Scientist: How does an antibody grip a surface that mixes greasy side chains with charged ones, many of them acidic? That is the problem posed by this site on a DUF6894 domain-containing protein from Bradyrhizobium.

The target sequence: MAQYFFDLRSDGIFSQDKDGVELLDAEAAHDMALGALVDAARDAVMEGSTGQHFAVEVRNGTGRVLEVTAIFNSRIFSKQ

The starting antibody Fv: VH: QVQLLESGAVLARPGTSVKISCKASGFVLHLSKIHWVKQRPGQGLEWIGGNIGVIGTIMYDPKFQGRVTITADTSTSTVFMELSSLRSEDTAVYYCARGLALSFDYWGQGTLVTVSS VL: DIQMTQSPSSLSASVGDRVTITCKASQDISNKLSWYQQKPEKAPKSLIYYASNLQDGVPSRFSGSGSGTDYTLTISSLQPEDFATYYCLQLRSLPYTFGGGTKVEIK

Colleague: Structures and binding effects here are all computed, with no experimental test. Numbering is sequential along each chain, rather than by an antibody scheme.

Scientist: Light-chain N53 has no steady target contact. Say we make the replacement N53R: gain, loss or no real change?

Colleague: A predicted gain, so it becomes the current lead. The arginine only grazes target M46, which hardly explains the improvement.

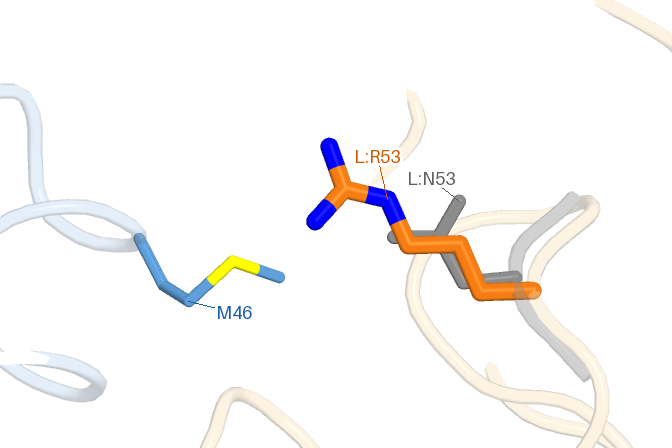
Light-chain N53R beside target M46, with the old side chain gray, the new one orange and target residues blue. Throughout, dashed lines are the polar contacts of just the one model drawn; a bond that most other predictions lack is treated as absent in the text.

Scientist: Heavy-chain R98 forms a salt bridge with target D39, while light-chain Y49 hydrogen-bonds to target R42 and rests on M46. Is heavy-chain R98K with light-chain Y49K likely to hurt?

Colleague: Yes, predicted binding weakens. Lysine keeps the D39 bridge, but light-chain K49 loses the tyrosine's contacts, and heavy-chain K33 loses its bridge to target D43. Losing the ring may matter, though neither replacement is isolated.

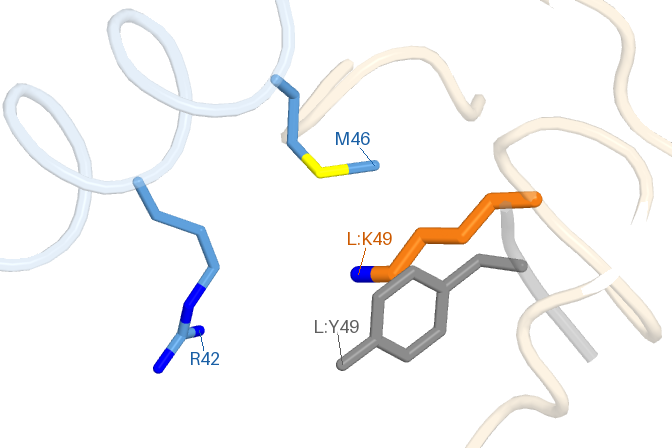
Light-chain Y49K with target R42 and M46.

Scientist: Heavy-chain V28 touches target F6 and M32, and heavy-chain V54 touches target L8. Would you expect V28L/V54L to loosen the hold?

Colleague: No, the modelled hold tightens, and both join the current lead. Heavy-chain L28 meets target F6 and A36, while heavy-chain L54 spans target L8 and I13. The longer side chains probably fill this greasy patch better, though the credit is shared.

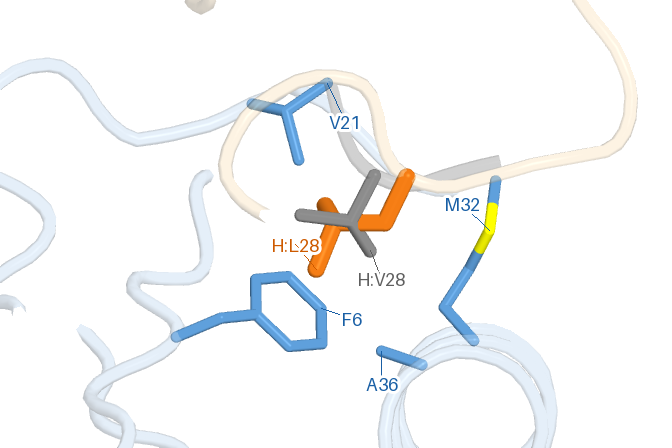
Heavy-chain V28L with target F6, V21, M32 and A36.

Scientist: Heavy-chain L31 sits against target L8 and A36, and heavy-chain L100 against target D39. Does L31I/L100I hurt or help?

Colleague: It hurts predicted binding badly. The isoleucines keep L8 and D39, but the A36 contact goes, as does light-chain K32's salt bridge to target E47. Branching nearer the backbone may fit poorly at either position.

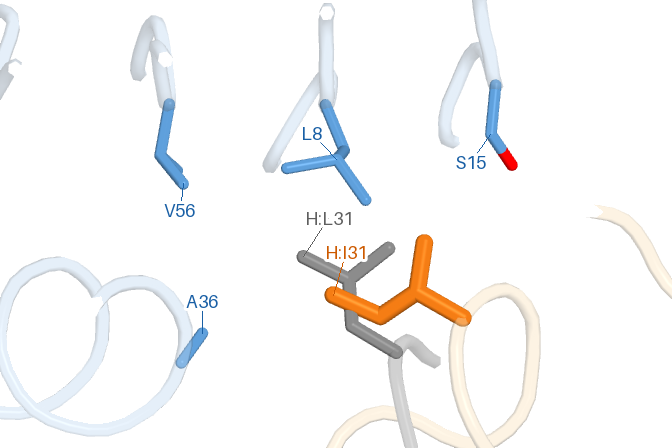
Heavy-chain L31I with target L8, S15, A36 and V56.

Scientist: Heavy-chain F27 brushes target M32, and heavy-chain L54 covers target L8 and I13. What does F27L/L54Y bring?

Colleague: No real predicted change, so the current lead stays. Heavy-chain L27 makes no steady contact. The tyrosine touches target L8 and A40 and hydrogen-bonds to D43 and the S15 backbone, but leaves I13. Gains and losses may cancel.

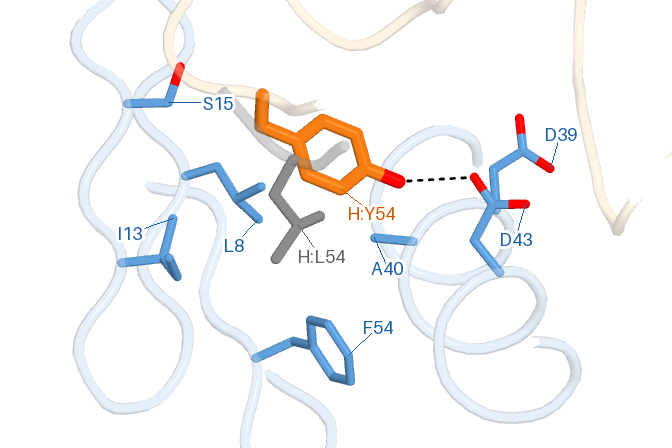
Heavy-chain L54Y with target residues including L8, I13, S15, A40 and D43.

Scientist: Heavy-chain H30 hydrogen-bonds to the target F6 backbone and touches F6 and D17. Heavy-chain A101 touches target R42 and makes a backbone hydrogen bond to D43; heavy-chain L102 rests on target M46. Is H30Y/A101F/L102I likely to hurt?

Colleague: Yes, the predicted loss is large. Tyrosine shifts its hydrogen bonding to target S15, phenylalanine spreads over target D39, R42, D43 and M46, and isoleucine meets target M46 and E47. Covering charged groups with greasy bulk may cost more than the added contact repays.

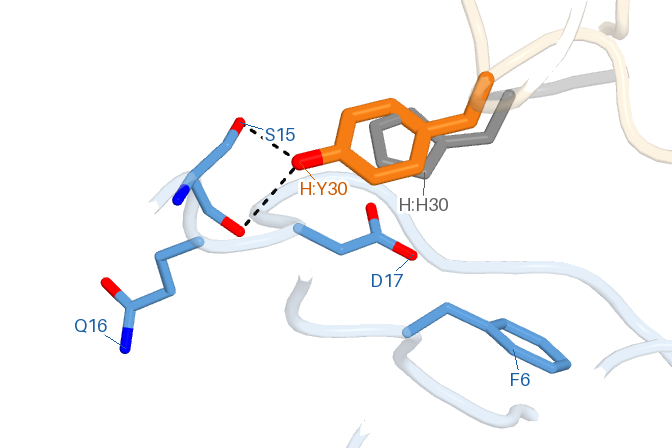
Heavy-chain H30Y with target F6, S15, Q16 and D17.

Scientist: Heavy-chain K33 bridges to target D43, and heavy-chain A101 lies against target R42 and D43. Would K33Y/A101M loosen the hold?

Colleague: Yes, sharply, in the prediction. Methionine adds contact with target M46, but tyrosine merely skims D43. The lost charge pair is a plausible cause, although bulk at heavy-chain 101 also features in the previous step.

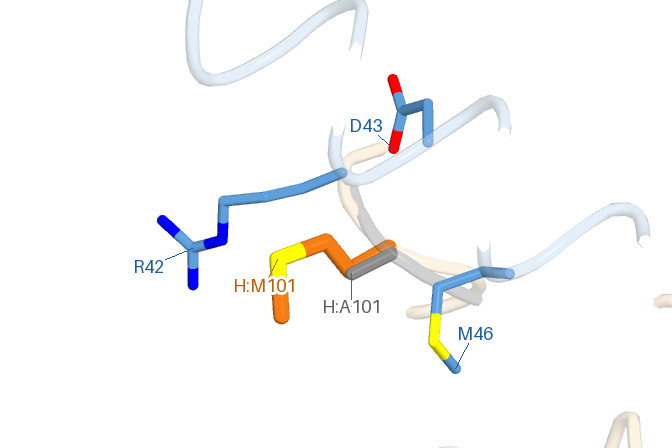
Heavy-chain A101M with target R42, D43 and M46.

Scientist: Heavy-chain G99 has no stable contact with the target. Does G99L hurt or help?

Colleague: Neither, as modelled, and it is left out. Leucine finds no partner either, so it presumably adds little to the interface.

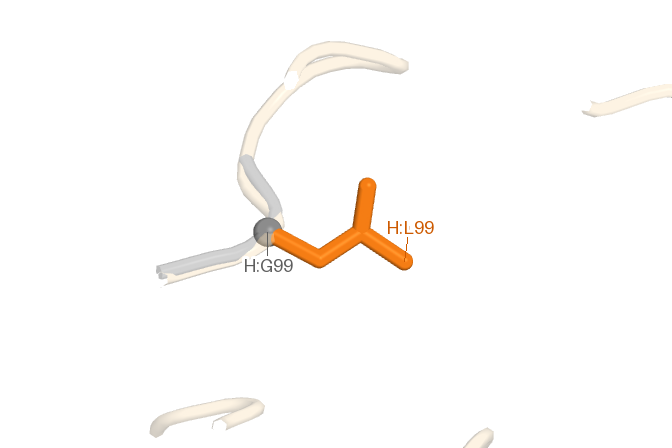
Heavy-chain G99L, with no target residue close enough to draw.

Scientist: Heavy-chain L102 leans on target M46. With L102R, is it gain, loss or no real change?

Colleague: A predicted loss. Arginine bridges to target E47, but gives up M46, and light-chain K32 loses its own E47 bridge. The design apparently just swaps one charge pair for another while surrendering hydrophobic contact.

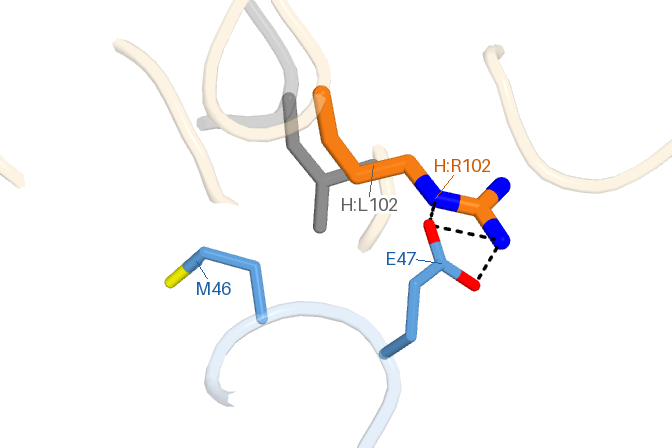
Heavy-chain L102R with target M46 and E47.

Scientist: Light-chain A51 makes no lasting target contact. Is A51T likely to hurt?

Colleague: No, predicted binding stays about level. Threonine also remains clear of the target, probably explaining the indifference. The current lead keeps alanine.

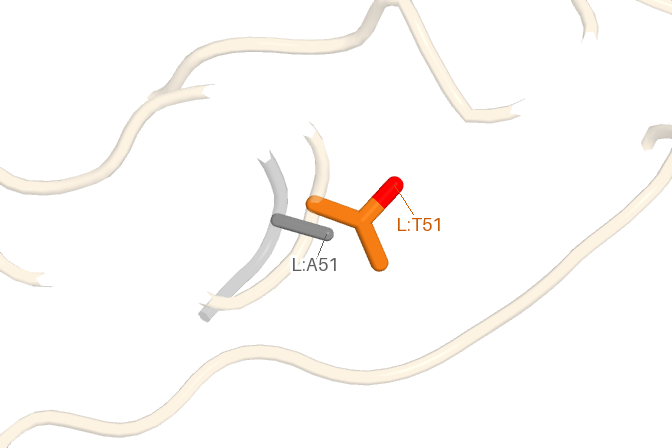
Light-chain A51T, with no target residue near enough to show.

Scientist: Heavy-chain L28 touches target F6 and A36, and heavy-chain L54 touches target L8 and I13. Would L28F/L54E loosen the hold?

Colleague: Yes, the computed hold is far weaker. Phenylalanine reaches target F6, V21 and M32, but glutamate leaves L8 and scarcely reaches I13. I suspect the negative charge, which suits neither that greasy patch nor the acids nearby, but the ring could contribute.

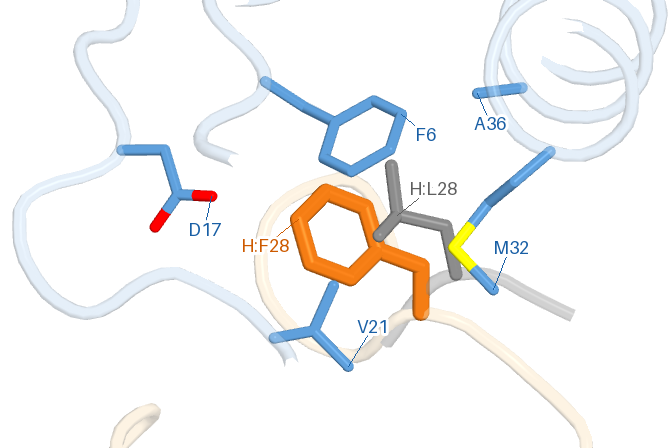
Heavy-chain L28F with target F6, D17, V21, M32 and A36.

Scientist: Heavy-chain F27 grazes target M32, heavy-chain H30 engages target F6 and D17, and heavy-chain R98 pairs with target D39. Does F27I/H30S/R98P hurt or help?

Colleague: It hurts greatly in the prediction. No reliable binding arrangement emerges, so new contacts cannot be read. Proline removes a charge and restricts the backbone, while serine has less reach than histidine; either might matter.

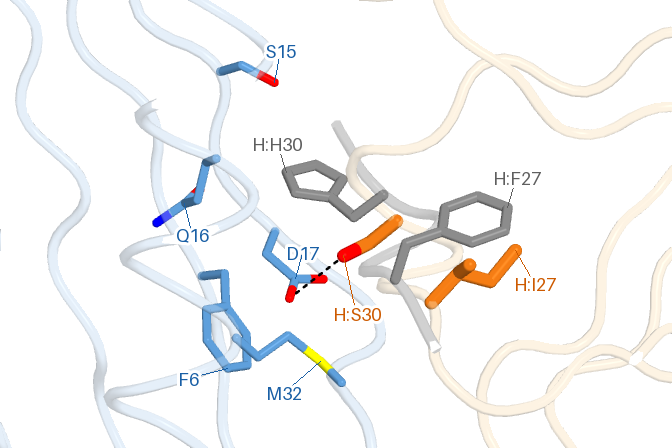
Heavy-chain F27I/H30S with target F6, S15, Q16, D17 and M32.

Scientist: Back to heavy-chain L102, against target M46. Gain, loss or no real change for L102S?

Colleague: A modelled loss. Serine only brushes target M46 and E47, and light-chain Y49 slips off M46 too. As with arginine, the likely cost is lost hydrophobic cover for that methionine.

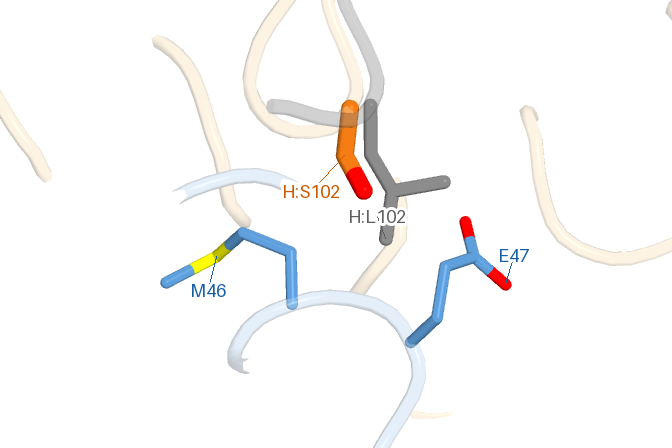
Heavy-chain L102S with target M46 and E47.

Scientist: Heavy-chain R98 forms the salt bridge to target D39. Is R98I alone likely to hurt?

Colleague: Yes, predicted binding drops steeply, and the complex has no dependable arrangement. Isoleucine cannot pair with an aspartate, and this step isolates the arginine's importance.

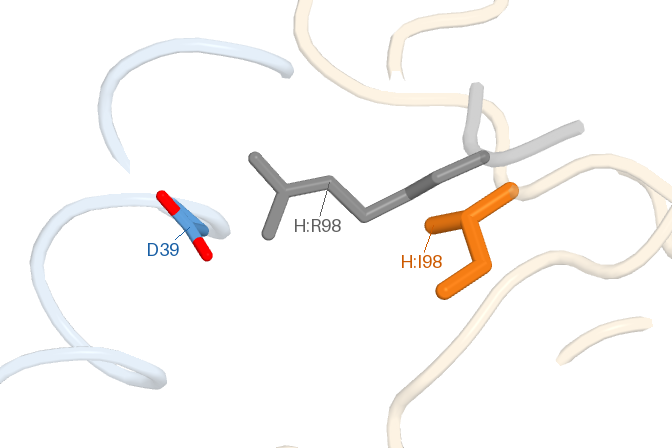
Heavy-chain R98I with target D39.

Scientist: Would heavy-chain R98L, replacing that same partner of target D39, loosen the hold?

Colleague: Yes, by a large predicted margin. Leucine makes no steady contact, and heavy-chain H30 and L31 stop packing against target F6 and A36, respectively. With both greasy substitutes faring poorly, the missing charge looks more important than branching.

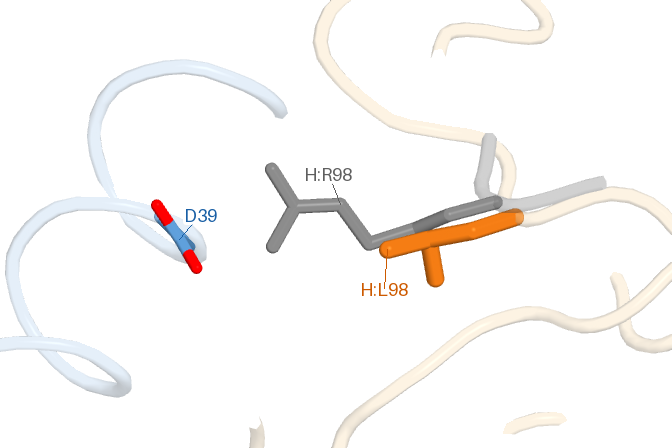
Heavy-chain R98L with target D39.

Scientist: Heavy-chain I52 and G53 and light-chain Q55 all lack steady target contacts. Does heavy-chain I52D/G53L with light-chain Q55N hurt or help?

Colleague: It helps predicted binding, and all three enter the current lead. None gains a steady contact itself. Elsewhere, heavy-chain H30 and S75 gain backbone hydrogen bonds to target S15 and D19, respectively, and heavy-chain D73 no longer sits near the like-charged D19. The effect may be indirect, through loop shape, and no single replacement can take credit.

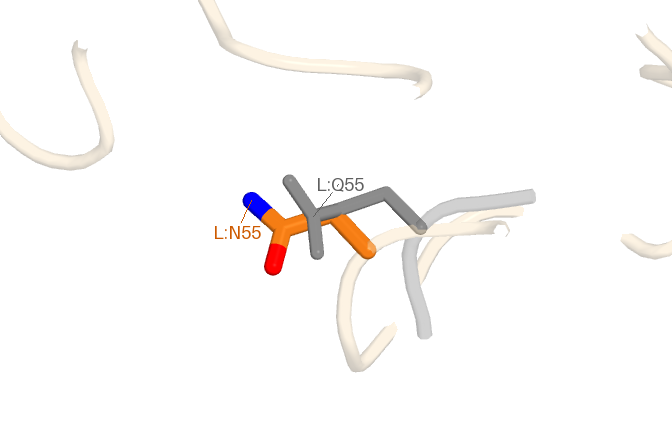
Light-chain Q55N, with no target residue close enough to draw.

Scientist: Heavy-chain L28 now touches target F6 and M32, and heavy-chain L102 still touches target M46. What does L28P/L102G bring?

Colleague: A large predicted loss, so neither is kept. Proline meets target M32 and A36 but leaves F6, and glycine has no side chain to offer M46. Thinning both hydrophobic patches at once probably explains it.

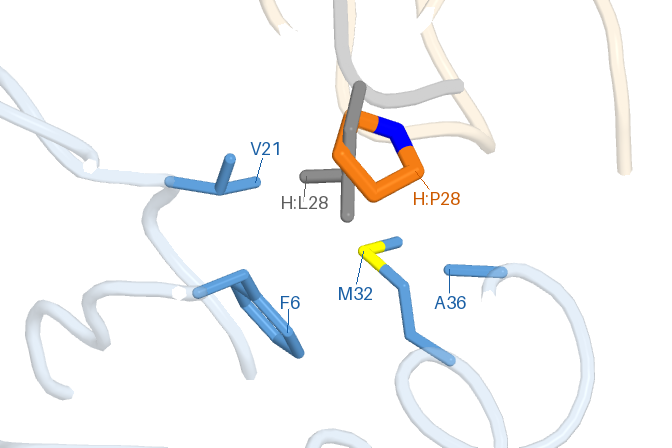
Heavy-chain L28P with target F6, V21, M32 and A36.

Scientist: Which design comes out best overall?

Colleague: The one carrying heavy-chain V28L/I52D/G53L/V54L and light-chain N53R/Q55N. Its predicted binding is far better than the starting design's, and its interface is modelled with confidence.

Its sequence: VH: QVQLLESGAVLARPGTSVKISCKASGFLLHLSKIHWVKQRPGQGLEWIGGNDLLIGTIMYDPKFQGRVTITADTSTSTVFMELSSLRSEDTAVYYCARGLALSFDYWGQGTLVTVSS VL: DIQMTQSPSSLSASVGDRVTITCKASQDISNKLSWYQQKPEKAPKSLIYYASRLNDGVPSRFSGSGSGTDYTLTISSLQPEDFATYYCLQLRSLPYTFGGGTKVEIK

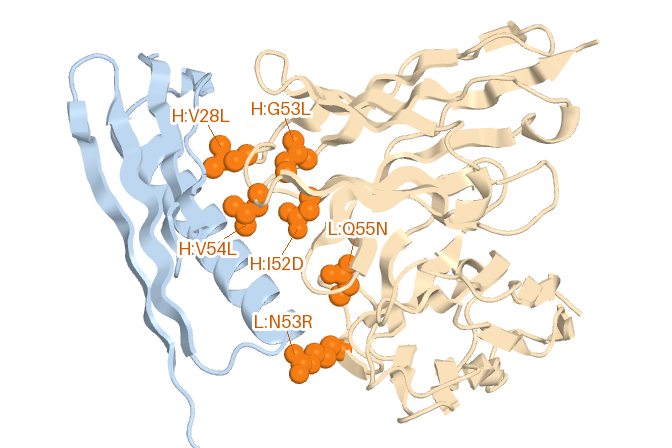
The whole final complex, with the target pale blue, the binder pale orange and side chains that differ from the start as orange spheres.

Scientist: So what does this target want from a binder?

Colleague: The predictions favor leucines on its greasy patches: heavy-chain 28 against target F6 and M32, heavy-chain 31 and 54 against target L8 and I13, and heavy-chain 102 against target M46, which light-chain Y50 also covers.

They favor positive charges facing the acidic helix: heavy-chain K33 for target D43, and heavy-chain R98. The arginine's bridge to target D39 is not among the final model's steady contacts, yet every design replacing it fares worse. Heavy-chain L100 and a small residue at heavy-chain 101 lie along the same helix. Hydrogen bonds complete the interface, from heavy-chain H30 to target F6 and S15, heavy-chain T74 and S75 to target D19, and light-chain Y49 to target R42.

The predictions most clearly disfavor greasy residues at heavy-chain 98 and polar ones at heavy-chain 102. Less certainly, since these come in combinations, they disfavor bulk at heavy-chain 101, an acid at heavy-chain 54, isoleucines at heavy-chain 31 and 100, and giving up heavy-chain K33 or light-chain Y49.